Nanobody design against a HicB-like antitoxin

The target was a bacterial protein containing a HicB-like antitoxin domain, and the sequence used may be just one domain of it. The site comprised a helical face, an adjoining strand and loop, and the N-terminal strand.

Target sequence: MGKSTKDTKNKVKILQYNAIFQEEKEGGFSVWVPALPGCCSQGETFEEAVENIKEAIELYLEAEPRILEYKDEAKERQFLIPIKVSYA

Starting binder, a 122-residue nanobody (VHH): QVQLQESGGGLVQAGGSLRLSCAKSGRTDGRVSVGWFRQAPGKEREFVAAIQASNGVINYADSVKGRFTILRDKGMNTAYLQMNSLEPEDTAVYYCAARVRYYDTGTKETFWGQGTQVTVSS

Predicted complex (target, then binder):
């Protein structure tokens, strides 16, 4: 495995993952990717958190790419909605 | 040009500990994230742990969280994986990887070591 790989235009597939951001009371954002367990990051601004989670995803994707293409959420019709319930 | 060499693997009994090392040689002018991956016989390579270059955030696979710790020695170009409470299921070849984002071009490249065998016996 003493090889290297470079990200080139001809070999790059575009993958999409949903990320969940949490604004912290102290300022800044935490962020994680539900489809990629353990993949999380943070930033002082939303924009930094976006760039940082992108870095985390890219490192995570150094695992076998075919398995991670299966988790590509752009191919799944997903959405988030609030569900309100009452309980006693 | 960048070379990674893992060391510290071996045979250990279940419940034991090992510390893997990853030494990076060669210079890079870029941000470097370091990660550990593993591959058991007949299985695909899986993510174990990583330290992000941008902010130092550490990620762990769920299967190792709480048992493994990734560390970086900033002055020595060395990363470590402290593995505690080892289980037979942790048996694999462990690879370190360095993902570089070059300052001058912004291009990215990943370098891999040759791997070190970890065998956990019952």

All structures and binding outcomes here were computed, not measured. Numbering is sequential along each chain. Every replacement was made in the binder, on the best design so far, and target residues are marked as such.

1. A53->N in CDR2 was paired with E109->T in CDR3. The A53 backbone had hydrogen-bonded to target E55, while E109 had bonded to target S4 and touched target K6. With both applied, binding was predicted to weaken. No reliable pose emerged to show which was responsible.

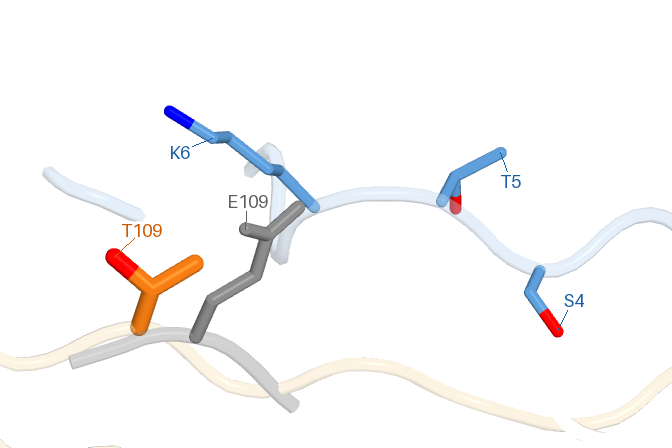
E109->T beside target S4, T5 and K6, with the old side chain gray, the new one orange and target residues blue. These views use one predicted model apiece and draw its polar contacts as dashes; the text counts only contacts that most of the models share.

2. I51->L and S54->T both lay in CDR2. I51 had grazed target L59, and S54 had hydrogen-bonded to target N52 and E55. Relative to the starting design, the variant was modelled as a poorer binder. Its placement was uncertain, though threonine's extra methyl may have crowded a close polar contact.

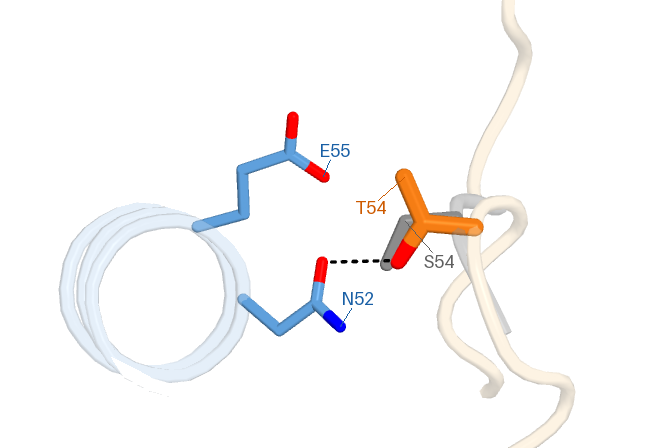
S54->T with target N52 and E55.

3. I58->K in CDR2 accompanied R99->M in CDR3. I58 had made no lasting contact; R99 had formed salt bridges with target D7, E58 and E62 and rested on target L59. The pair was expected to raise affinity and was kept. M99 lay against target E58 and L59, and K58 brushed target C40. Binder S33 gained a hydrogen bond to target E55, while binder W112 lost its backbone bond to target K3. Methionine may have suited the surface around the leucine, but neither replacement was tested alone.

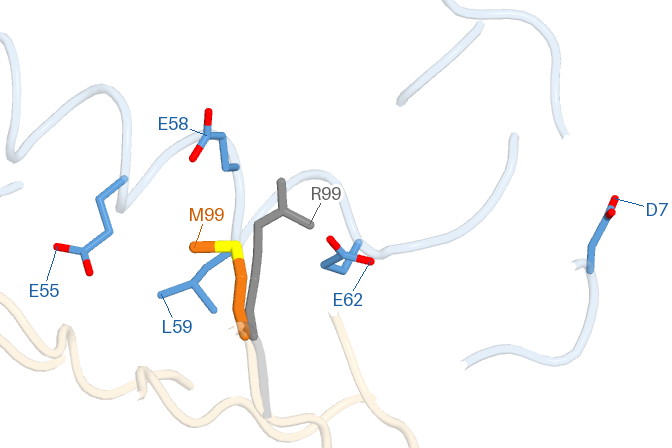
R99->M among target D7, E55, E58, L59 and E62.

4. S33->Y replaced a CDR1 serine that had hydrogen-bonded to target E55 and touched target L59. The predicted consequence for complex formation was a large loss. No dependable pose was found; the ring was probably too bulky so near the helix.

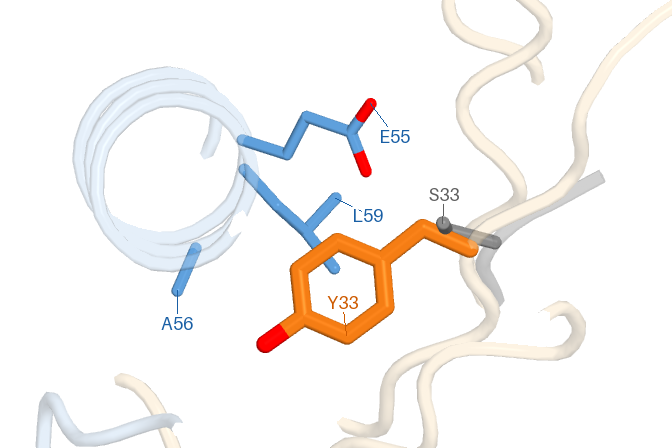
S33->Y near target E55, A56 and L59.

5. S54->G came with T110->I in CDR3. S54 had hydrogen-bonded to target N52 and E55, and T110 had both bonded to and packed against target E62. With these applied, binding was expected to weaken. The complex could not be modelled with confidence, but losing the hydroxyl groups was a plausible cause.

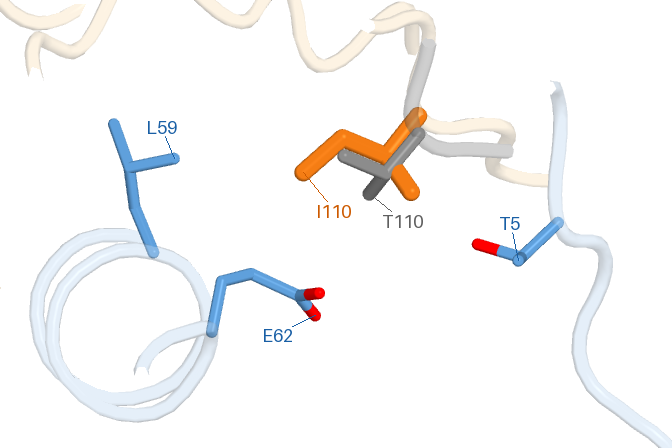
T110->I with target T5, L59 and E62.

6. A53->G was combined with T107->S in CDR3. A53 had bonded to target E55 through its backbone, and T107 had no regular partner. Against the best design so far, this was a better predicted binder, and both replacements were carried forward. G53 kept the bond and S107 stayed unengaged. Binder W112 regained its backbone bond to target K3, binder N59 reached target G38, and binder K108 stopped packing against target E58. Glycine may have eased the loop's fit, though the unchanged local contacts offered no explanation.

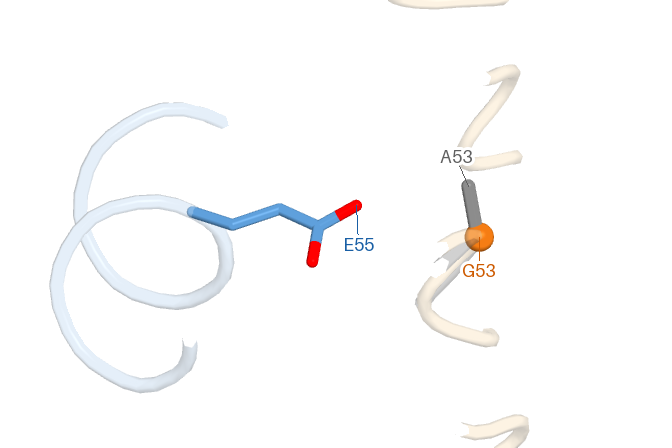
A53->G beside target E55.

7. R101->K and F111->Q altered CDR3, where R101 had formed a salt bridge with target E58 and F111 had rested on target S4. They were expected to lower affinity. Neither new residue held a steady contact, and neighbouring contacts shifted. Lysine's shorter reach or the missing aromatic surface could have been responsible.

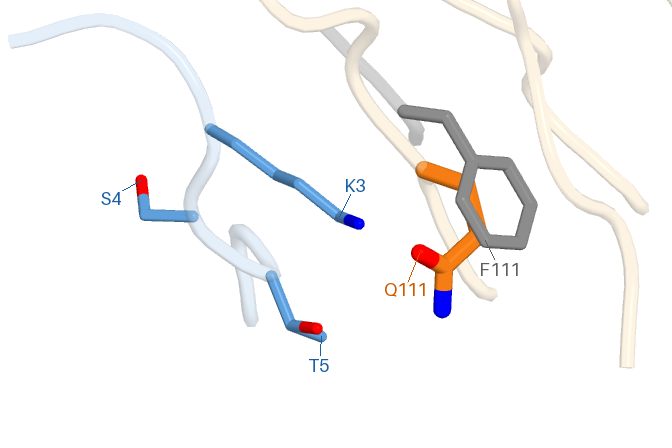
F111->Q alongside target K3, S4 and T5.

8. G53->A was tried with T110->I. G53 had bonded to target E55; T110 had paired backbones with target T5 and hydrogen-bonded to target E62. The computed effect on complex formation was a large loss. Without a trustworthy pose, the return to alanine could not be separated from the loss of the hydroxyl.

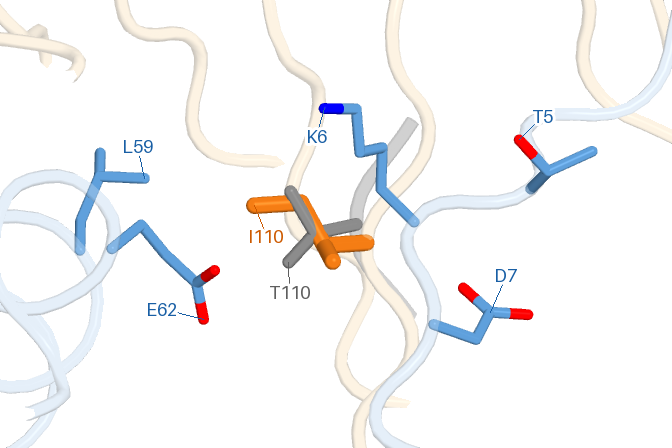
T110->I with target T5, K6, D7, L59 and E62.

9. G35->E in CDR1 was paired with T110->I. G35 had only skimmed target L59, while T110 had held target T5 and E62. With both applied, binding was predicted to weaken sharply. The pose was unresolved, but glutamate presumably added unwelcome bulk and charge near an acidic helix, on top of any cost from isoleucine.

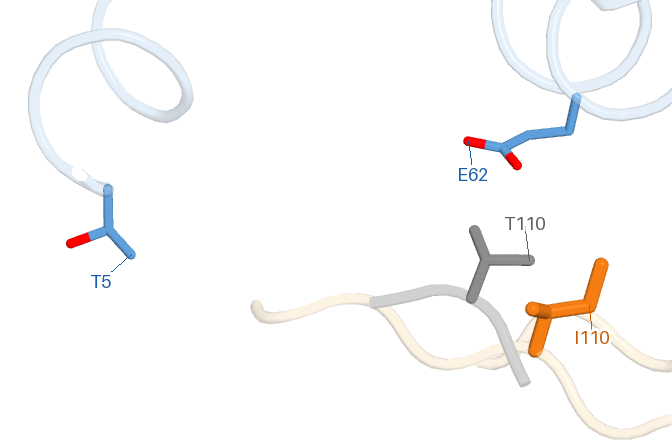
T110->I beside target T5 and E62.

10. T110->G alone replaced the threonine that had engaged target T5 and E62. Compared with the best design so far, it made a much poorer predicted binder. No reliable pose remained. This isolated the threonine's importance, probably both for gripping the glutamate and for holding the backbone in a strand-like shape.

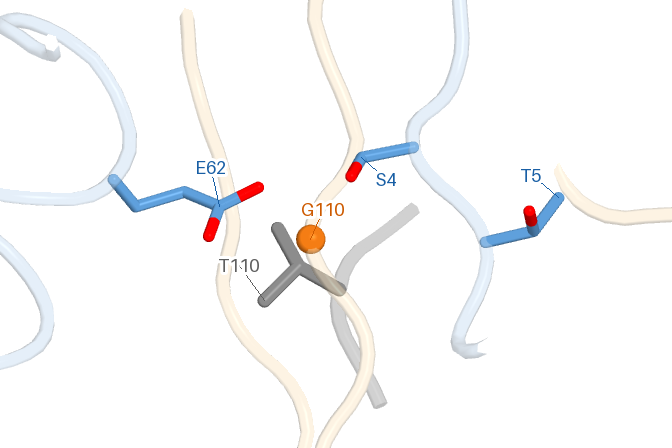
T110->G near target S4, T5 and E62.

11. T110->I and F111->D changed neighbours that had contacted target T5 and E62, and target S4, respectively. They were expected to lower affinity greatly. I110 still touched target E62, but its hydrogen bonds were gone, and D111 found no steady partner. Binder K108 also lost its backbone bond to target D7, suggesting that CDR3 had loosened from the N-terminal strand.

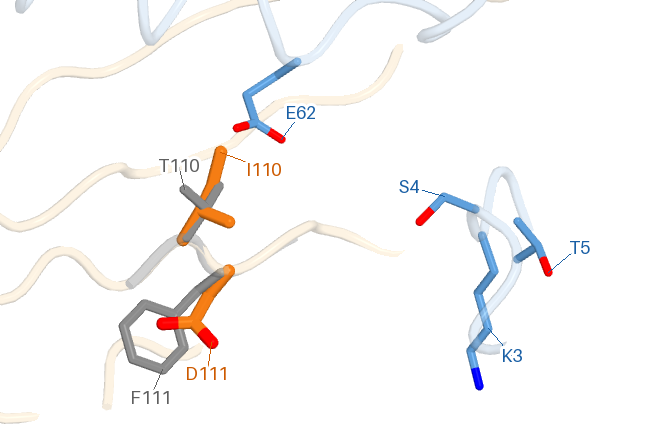
T110->I and F111->D with target K3, S4, T5 and E62.

12. S33->D accompanied F111->M. S33 had hydrogen-bonded to target E55, and F111 had lain against target S4. The predicted result for complex formation was a large loss. The binder could not be placed reliably; repulsion between aspartate and target E55 was one possible cause.

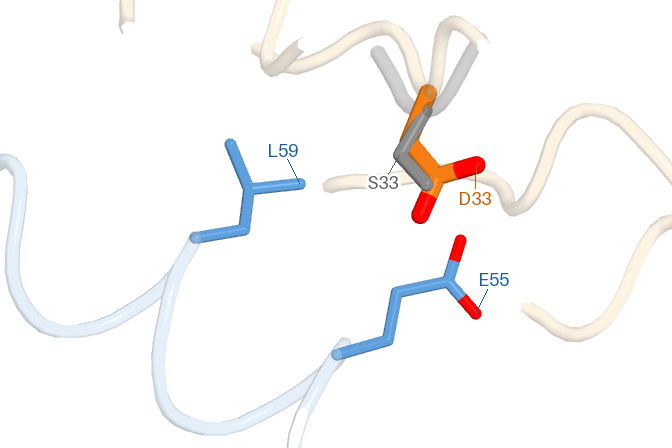
S33->D near target E55 and L59, with the variant laid onto the earlier design's pose.

13. Q52->L replaced a CDR2 glutamine that had hydrogen-bonded to target S41 and the target C40 backbone and touched target A56. Binding was predicted to strengthen, and the variant became the best design so far. L52 packed against target E55 and A56. Binder N59 added contact with target C39, while binder S54 lost its bond to target N52. Nonpolar packing on the helix apparently outweighed the lost hydrogen bonds.

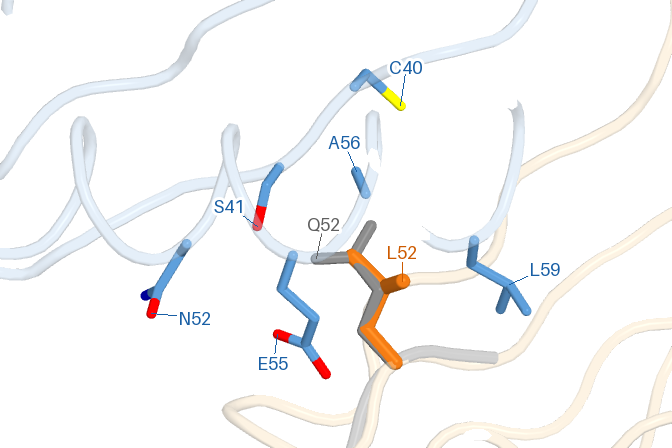
Q52->L among target C40, S41, N52, E55, A56 and L59.

14. R31->F in CDR1 came with N55->D in CDR2. R31 had lain against target E55 in a salt bridge, and N55 had hydrogen-bonded to target S41 and the target Q42 backbone. The variant was modelled as a far poorer binder than the best design so far. Its pose was uncertain, but both replacements made the binder more negative, which likely suited this acidic site badly.

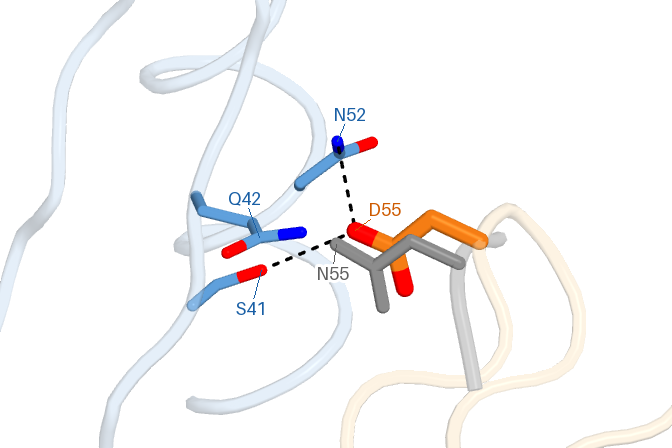
N55->D with target S41, Q42 and N52.

15. R31->V replaced only the arginine paired with target E55. It was expected to lower affinity. Valine scarcely reached the glutamate, suggesting that arginine's length and charge were useful here.

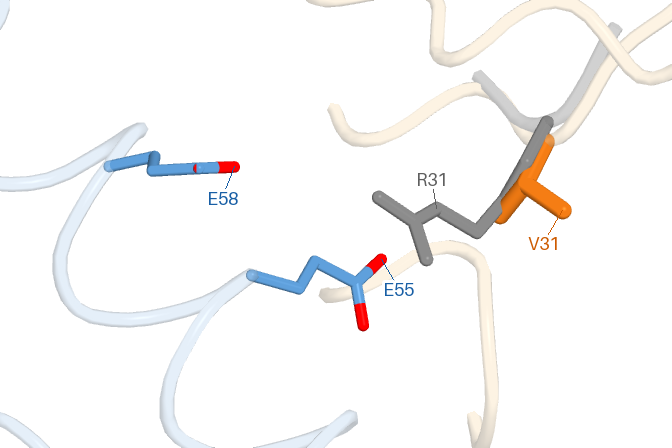
R31->V near target E55 and E58.

16. R31->S was combined with L52->D. Both old residues had touched target E55, and L52 had also covered target A56. The computed consequence for complex formation was a large loss. No convincing pose emerged; likely costs were the missing salt bridge and a carboxylate where leucine had packed.

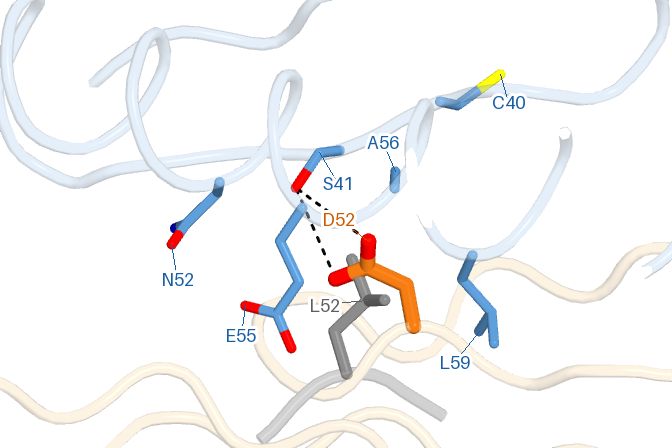
L52->D among target C40, S41, N52, E55, A56 and L59.

17. S54->T and N59->D altered CDR2. S54 had hydrogen-bonded to target E55, while N59 had lain along target G38, C39 and C40, bonding to the last one's backbone. With both applied, binding was expected to weaken greatly. There was no dependable pose to interpret, though aspartate cannot donate a hydrogen bond as asparagine's amide does, and threonine may also have fitted poorly.

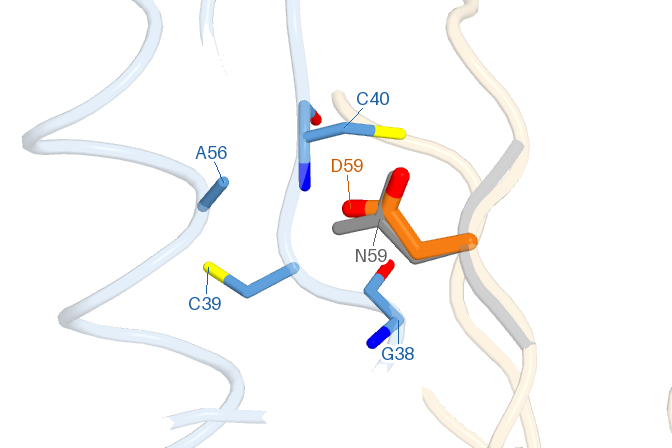
N59->D near target G38, C39, C40 and A56, with the variant superimposed on the earlier design's pose.

18. S54->G alone replaced the serine that had bonded to target E55 through side chain and backbone. Relative to the best design so far, it made a poorer predicted binder. G54 kept only the backbone bond, and binder L52 lost contact with target E55, although binder R45 gained a backbone bond to target E64. The hydroxyl probably helped seat CDR2 on the helix.

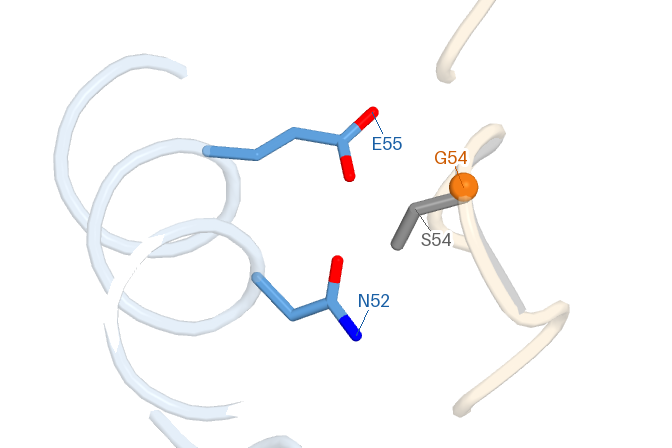
S54->G with target N52 and E55.

The best design overall was variant 13, carrying Q52->L, A53->G, I58->K, R99->M and T107->S. It was predicted to bind far better than the start, with moderate confidence in its modelled interface.

Final sequence: QVQLQESGGGLVQAGGSLRLSCAKSGRTDGRVSVGWFRQAPGKEREFVAAILGSNGVKNYADSVKGRFTILRDKGMNTAYLQMNSLEPEDTAVYYCAAMVRYYDTGSKETFWGQGTQVTVSS

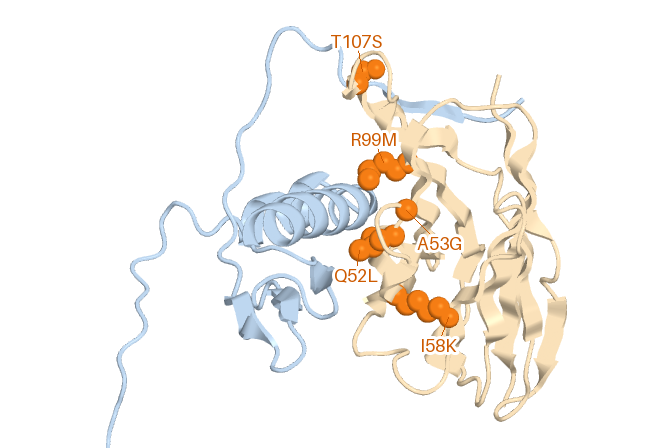
The whole final complex, with the target pale blue, the binder pale orange and side chains that differ from the start as orange spheres.

The predictions favored a binder that combined nonpolar packing on the target helix with polar partners for its glutamates. Binder L52 and M99, with framework F37 and F47, covered the helix from target E55 to A63, although among the retained replacements only leucine's benefit was isolated. Target E55 was best served by a long, positive R31 and small hydroxyl-bearing S33 and S54, and target E58 by R101. The neutral amides of binder N55 and N59 engaged target G38 to Q42. Binder T110 linked target E62 to the N-terminal strand, along which binder E109, F111 and W112 also lay. The predictions argued against bulk at binder position 33 and against giving up R31, S54 or T110. They also disfavored new acidic residues at the interface, though these were only tried alongside other replacements.